The starting design was a 63-residue minibinder that laid two helices against a putative transposase helix-turn-helix domain-containing protein from Chloroflexota. Every structure and binding effect described here was a computational prediction, not a measurement.

Target sequence: MIRGYRGELDLNNAQKTRCRKHAGAARWAFNYGLRRKQEAYKAGQKTPTAIDLHREINALKPSEPWMREVSKCAFQEGLRDLDAAFKHFFRKCRLKKAGTWKGKCGYPRFKSRKKAIGGARFTGSIRVSPDAIQLPRLGLLRLKEHGYFPLNSKISSATIHEQAGRWFVSICVHEEAKDPSQPEVTSLALTLA

Starting design: MDEFSFKNEEDRELFDRKFREFLEIYDEFLEEERKGPNSPKYNEVFAKLERHFMGLRDRFRKR

The two are predicted to dock like this:
Amino acid sequence: MIRGYRGELDLNNAQKTRCRKHAGAARWAFNYGLRRKQEAYKAGQKTPTAIDLHREINALKPSEPWMREVSKCAFQEGLRDLDAAFKHFFRKCRLKKAGTWKGKCGYPRFKSRKKAIGGARFTGSIRVSPDAIQLPRLGLLRLKEHGYFPLNSKISSATIHEQAGRWFVSICVHEEAKDPSQPEVTSLALTLA
Amino acid sequence: MDEFSFKNEEDRELFDRKFREFLEIYDEFLEEERKGPNSPKYNEVFAKLERHFMGLRDRFRKR
């Protein structure tokens, strides 16, 4: 069973900057993938997969210093968010045609920092203590509420996000009682490189 | 939510046929998604959905 927990982060200014850089990288990857898919369509070519796109991004990193400042999870998960956005859109289109859903059904759009700073999802190397969470390239981030996150459970992902000037982290926890505290070095960490 | 427009009844009928084709591809995608994301057919069918819907937008989107 997967369970979610959300806590507010207690960050200094340097940590906020690093979080914003990760959110920006995730947003950049989403927009990069969307543009590349549109270009492939216009060229009569097969639309690239998230794996294809991540390989393209990895090839850019030697010449782009800012990309080396963030965890590769930001790019990987940003591209996965794009695929999820298309899947959600297709699902809603089907439901709307059947008359069983009446909400908005928006085609994926480019993201803008002015609308939201956003967030980033991490899938490996996540550690939790009663008062902190450790994330790749972000280091040890203190939690405002102590003892809320489960300590002896396997964490499949952690997502940081900004809301109204405040930063939060949400973790997804597996119901696996006997092996909770291992770093996720072998989990869903990016293997595309 | 895309805005679609049609010049005449023939154009609307074409859209309806193309949209039914989308629904068929989507059912195929759901079948492959149930099998897991590592299937070669999973990526193939997902790309087919993307291209098909981009074609719908290109032809019928109100401008």
């Amino acid at each position: 069973m997967i369970r979610g927990y959300r806590g507010e982060l207690d960050l200094n200014n340097a940590q906020k900057t690093r979080c914003r850089k990760h959110a920006g990288a995730a947003r950049w990857a989403f927009n990069y993938g969307l543009r590349r898919k549109q270009e492939a369509y216009k060229a009569g070519q097969k639309t690239p997969t998230a794996i294809d796109l991540h390989r393209e991004i990895n090839a850019l990193k030697p010449s782009e210093p800012w990309m080396r400042e963030v965890s590769k999870c930001a790019f990987q998960e940003g591209l996965r968010d794009l695929d999820a956005a298309f899947k959600h859109f297709f699902r809603k289109c089907r439901l709307k045609k059947a008359g069983t859903w009446k909400g908005k059904c928006g085609y994926p759009r480019f993201k803008s920092r002015k609308k939201a700073i956003g967030g980033a999802r991490f899938t490996g190397s996540i550690r939790v203590s009663p008062d902190a969470i450790q994330l790749p390239r972000l280091g040890l981030l203190r939690l405002k509420e102590h003892g809320y996150f489960p300590l002896n459970s396997k964490i499949s992902s952690a997502t940081i996000h900004e809301q109204a000037g405040r930063w939060f982290v949400s973790i997804c926890v597996h119901e696996e009682a006997k092996d909770p505290s291992q770093p996720e070095v072998t989990s869903l960490a990016l293997t595309l490189a | 939510m895309d805005e679609f427009s049609f010049k005449n009844e023939e154009d609307r009928e074409l859209f309806d046929r193309k949209f039914r084709e989308f629904l068929e591809i989507y059912d195929e995608f759901l079948e492959e998604e149930r099998k897991g994301p590592n299937s070669p057919k999973y990526n193939e069918v997902f790309a087919k959905l993307e291209r098909h819907f981009m074609g719908l937008r290109d032809r019928f989107r109100k401008r």

The binder's Phe22, Tyr26, Phe46, Leu49 and Phe53 gathered around target Phe90. Its Asp27, Glu33 and Glu50 formed salt bridges with target Arg94, Lys87 and Lys37, respectively, while the end of its second helix reached target Tyr41 and Tyr107.

## Round 1: Leu49

In silico, changing leucine 49 to phenylalanine sharply lowered affinity. The leucine had rested against target Phe90, and the variant could not be placed reliably. A ring may have crowded this already aromatic cluster.

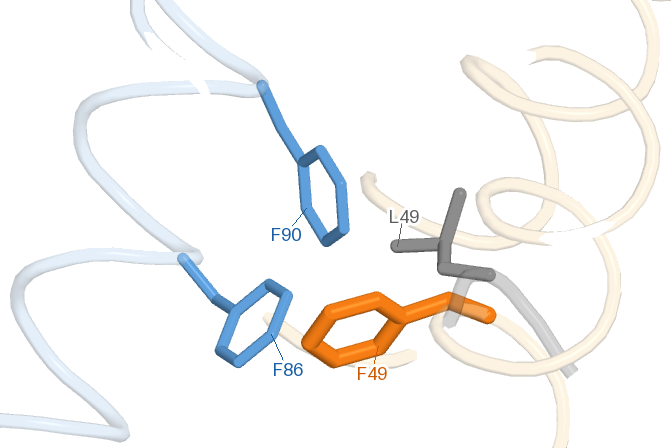
Leucine 49 to phenylalanine near target Phe86 and Phe90, with the old side chain gray, the new one orange and target residues blue. The close-ups each come from a single predicted structure, whose polar contacts are dashed; a bond that most other predictions lack is treated as absent in the text.

## Round 2: Tyr26 and Arg51

For tyrosine 26 to isoleucine with arginine 51 to isoleucine, the predicted verdict was a greatly impaired binder. Tyr26, on the first helix, had lain against target Phe90, Arg91 and Arg94, whereas Arg51 only grazed the target. No dependable binding mode emerged, and neither change could be blamed individually.

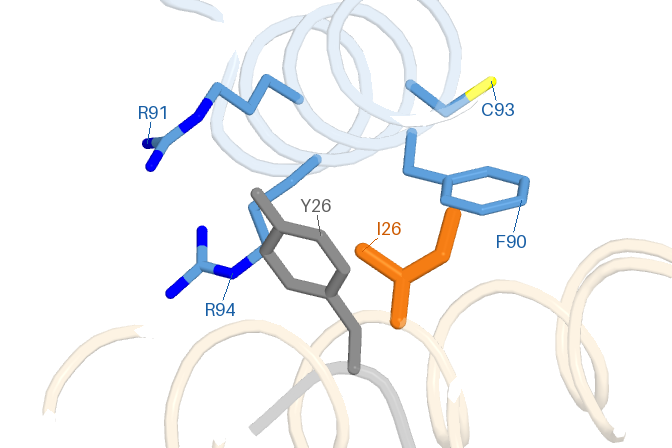
Tyrosine 26 to isoleucine beside target Phe90, Arg91 and Arg94.

## Round 3: Tyr26

The tyrosine 26 to arginine variant's computed binding fell far short of the starting design's. Its position on the target was uncertain. Arginine probably suited the site poorly, removing a ring from target Phe90 and bringing positive charge toward target Arg91 and Arg94.

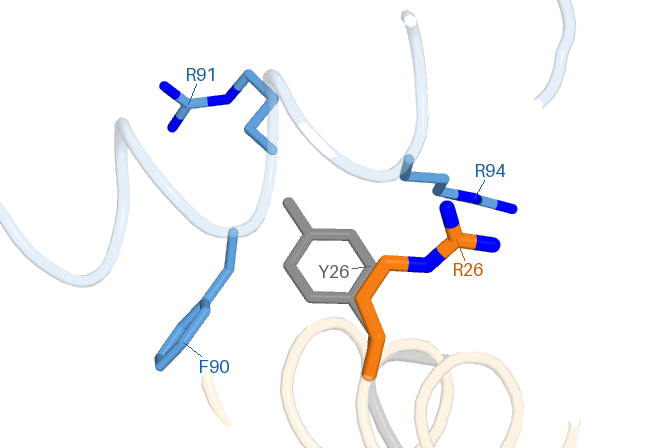
Tyrosine 26 to arginine, overlaid on the earlier pose, with target Phe90, Arg91 and Arg94.

## Round 4: Phe22 and Ala47

Changing phenylalanine 22 to valine and alanine 47 to glutamate was predicted to lower affinity greatly. Valine kept target Phe90 but lost Cys93, while glutamate gained a hydrogen bond to the backbone of target Thr47. Binder Phe46 and Glu50 also left Phe90, suggesting that looser central packing outweighed the new bond.

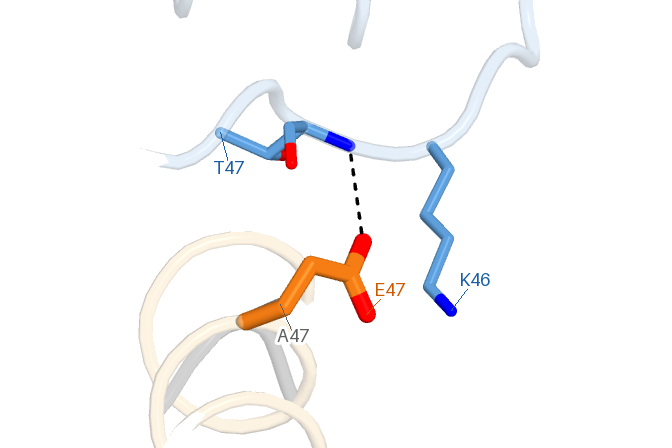
Alanine 47 to glutamate beside target Lys46 and Thr47.

## Round 5: Phe46

The modelled verdict on phenylalanine 46 to isoleucine was a much poorer binder. The second-helix ring had spanned target Asp83, Phe86, Lys87 and Phe90. The variant found no convincing fit, perhaps because a smaller, branched side chain could not cover that surface.

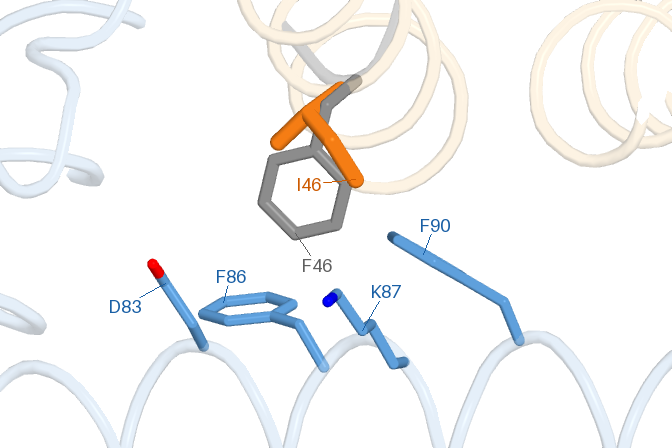
Phenylalanine 46 to isoleucine among target Asp83, Phe86, Lys87 and Phe90.

## Round 6: Tyr26

With tyrosine 26 changed to valine, predicted binding badly underperformed the starting design. Again the complex was poorly defined. Valine presumably lacked the ring's reach across target Phe90 and the neighbouring arginines.

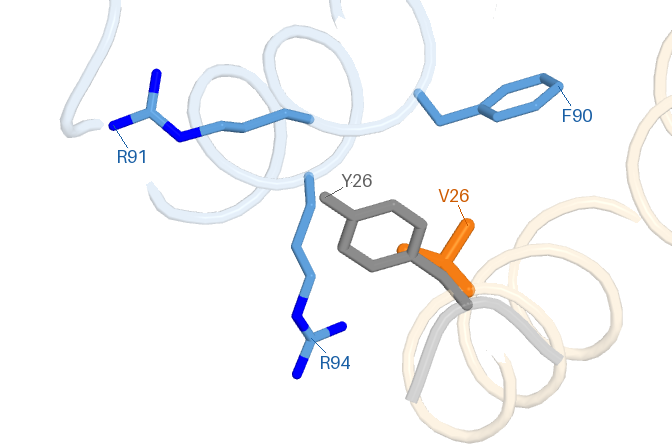
Tyrosine 26 to valine beside target Phe90, Arg91 and Arg94.

## Round 7: Tyr42 and Arg51

In silico, tyrosine 42 to glutamate with arginine 51 to asparagine greatly raised affinity, and both were carried forward. Tyr42 had only brushed target Lys87, and glutamate made no lasting contact. Position 51 stayed at the fringe, near target Tyr41, Gln45 and Thr47. Elsewhere, binder Asp58 gained a hydrogen bond to target Tyr41, and binder Asn43 left target Thr49.

These contacts hardly explained so large a gain. A more negative binder may have suited this lysine- and arginine-rich surface, but neither change was tested alone.

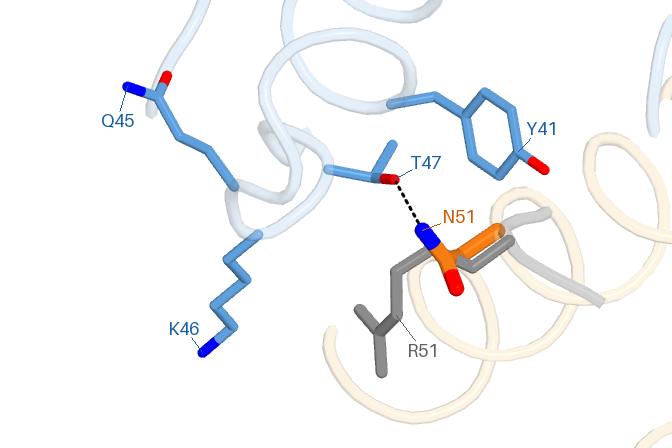
Arginine 51 to asparagine near target Tyr41, Gln45, Lys46 and Thr47.

## Round 8: Glu50

For glutamate 50 to glutamine, the computed verdict was an improved binder, which became the best design so far. Glutamate had paired with target Lys37 but sat near the like charge of target Asp83. Glutamine hydrogen-bonded to both and still lay against target Phe86 and Phe90. Relieving the repulsion was probably worth more than the salt bridge.

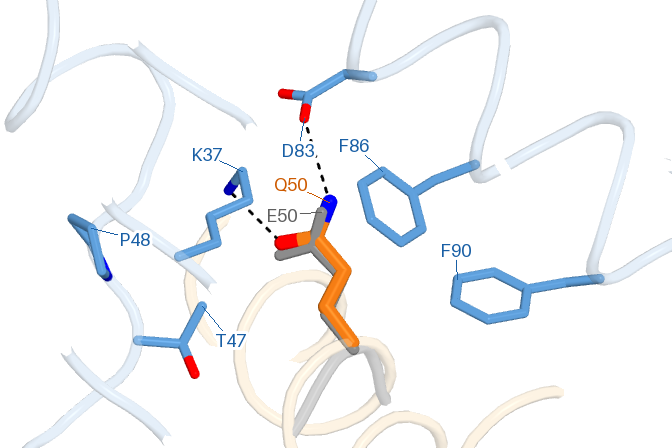
Glutamate 50 to glutamine with target Lys37, Asp83, Phe86 and Phe90.

## Round 9: Glu33 and Gln50

The variant combining glutamate 33 to tryptophan and glutamine 50 to glutamate trailed the best design so far by a wide margin in predicted binding. No trustworthy arrangement emerged. It removed target Lys87's salt-bridge partner and restored the acid that had sat near target Asp83, so both changes plausibly contributed.

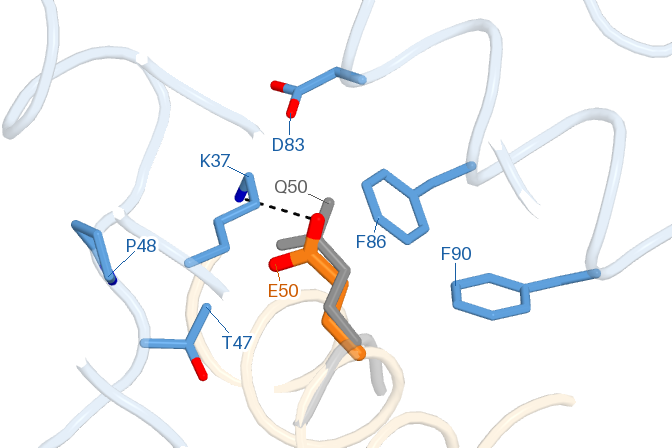
Glutamine 50 to glutamate with target Lys37, Asp83, Phe86 and Phe90.

## Round 10: Met54 and Arg57

Methionine 54 to phenylalanine with arginine 57 to tyrosine was expected to lower affinity steeply. Phe54 kept methionine's contacts with target Lys37, Gln38 and Tyr41 and added Phe86, while Tyr57 stayed on target Tyr107. However, binder Glu33, Gln50 and Asp58 lost their polar bonds to target Lys87, Asp83 and Tyr41, respectively. The rings may have shifted the binder's seating.

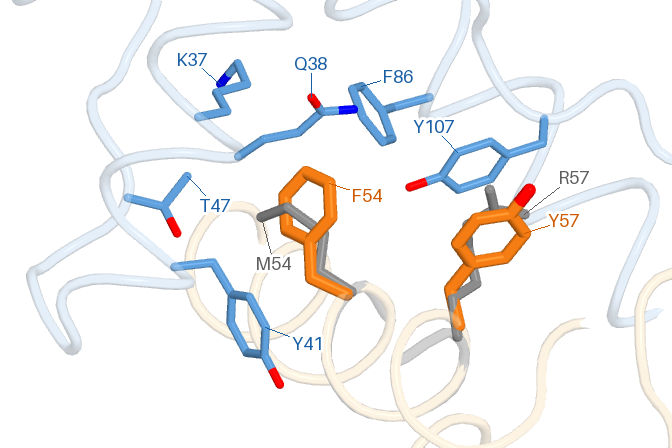
Methionine 54 to phenylalanine and arginine 57 to tyrosine near target Lys37, Tyr41, Phe86 and Tyr107.

## Round 11: Leu23

The predicted verdict on leucine 23 to proline was a roughly equivalent binder, and the change was not kept. Proline retained leucine's contact with target Arg94 and added Lys97. Gains and losses elsewhere, including loss of the bond from Gln50 to target Asp83, may have balanced, although proline usually strains a helix.

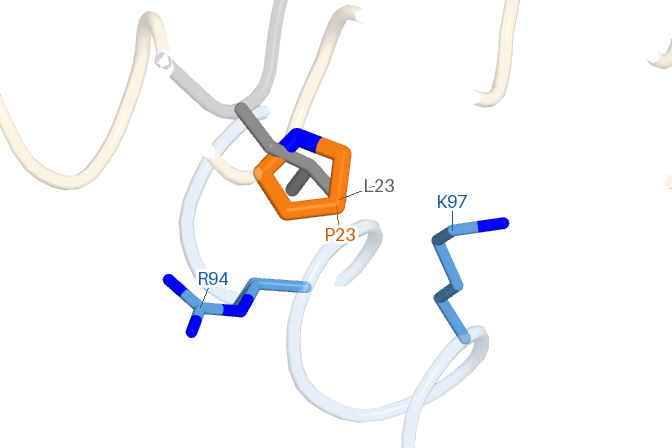
Leucine 23 to proline beside target Arg94 and Lys97.

## Round 12: Gly36 and Met54

With glycine 36 to aspartate and methionine 54 to phenylalanine, modelled binding underperformed the best design so far. Loop position 36 had no stable target contact before or after. Phe54 additionally reached target Leu34 and Phe86, but binder Phe22 and Phe53 left target Cys93, and Gln50 lost its bond to target Asp83. Local packing apparently came at the expense of the wider fit.

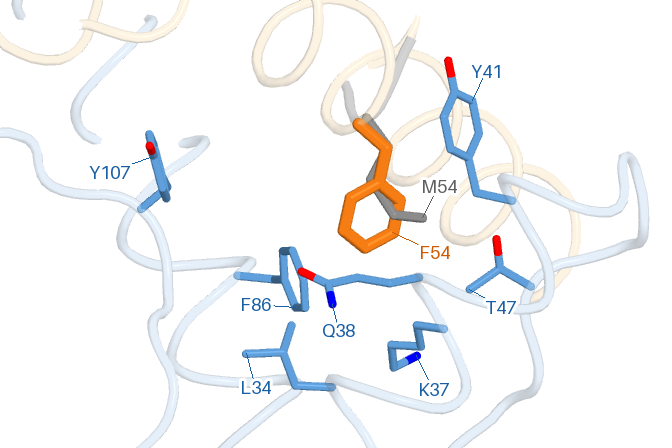
Methionine 54 to phenylalanine among target Leu34, Lys37, Gln38, Tyr41 and Phe86.

## Round 13: Met54

In silico, methionine 54 to phenylalanine alone sharply lowered affinity. The ring made the same contacts, with the same losses at target Cys93 and Asp83, suggesting that flexible methionine fitted better. The milder loss in round 12 hinted that Asp36 had helped there, perhaps through charge.

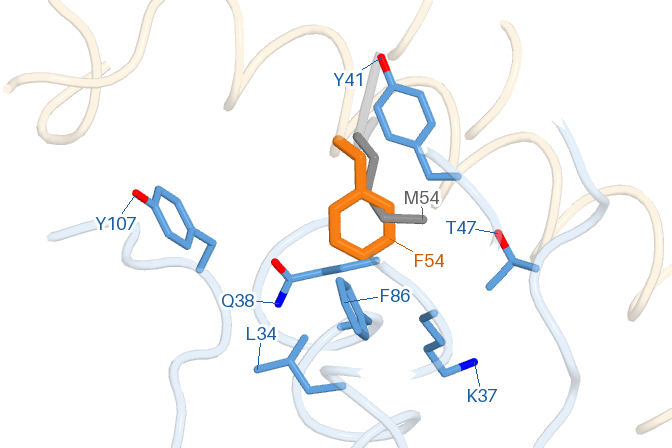
Methionine 54 to phenylalanine alone, near target Leu34, Lys37, Tyr41 and Phe86.

## Round 14: Arg57

For arginine 57 to alanine, the computed verdict was a severely impaired binder. Alanine still touched target Tyr107, but binder Phe46 left target Phe86, and Asp58 lost its hydrogen bond to target Tyr41. The long arginine may have helped position the second helix.

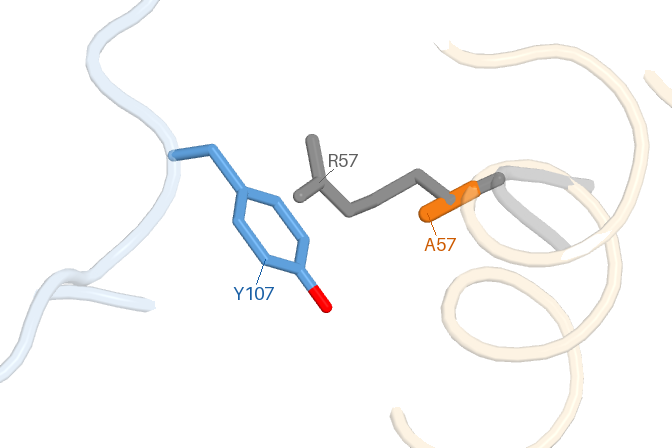
Arginine 57 to alanine beside target Tyr107.

## Round 15: Phe19

The phenylalanine 19 to alanine variant's predicted binding fell far below that of the best design so far. The ring had covered target Cys93 and Lys97, whereas alanine touched target Trp101. Binder Met1 and Asp2 released target Lys96, and Phe22 left Cys93, suggesting that the ring had anchored this end of the first helix.

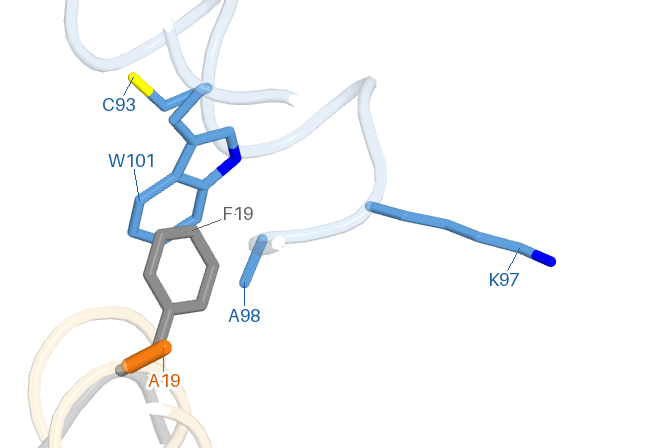
Phenylalanine 19 to alanine near target Cys93, Lys97 and Trp101.

## The final design

The best design overall came from round 8 and was predicted to bind far better than the start, with a confidently modelled interface. It carried tyrosine 42 to glutamate, glutamate 50 to glutamine and arginine 51 to asparagine.

Final sequence: MDEFSFKNEEDRELFDRKFREFLEIYDEFLEEERKGPNSPKENEVFAKLQNHFMGLRDRFRKR

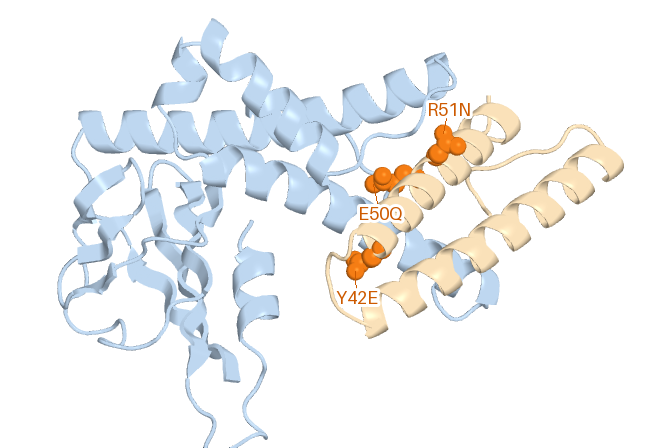
The final complex, with the target pale blue, the binder pale orange and side chains that differ from the start as orange spheres.

The predictions favored a hydrophobic core over target Phe86, Phe90 and Cys93, built from binder aromatics at 19, 26 and 46 and leucine at 49. Binder Phe22 and Phe53 completed it, though neither was tested alone. Around that core, they favored neutral glutamine at 50 between target Lys37 and Asp83, flexible methionine at 54 and arginine at 57 against target Tyr107. Binder acids at 2, 27 and 33 met the target's positive charges, Asp58 bonded to target Tyr41, and Glu42 and Asn51 were favored as a pair.

The predictions argued against replacing the core rings with smaller or charged side chains, putting phenylalanine at 49 or 54, trimming 57 to alanine, or placing an acid beside target Asp83.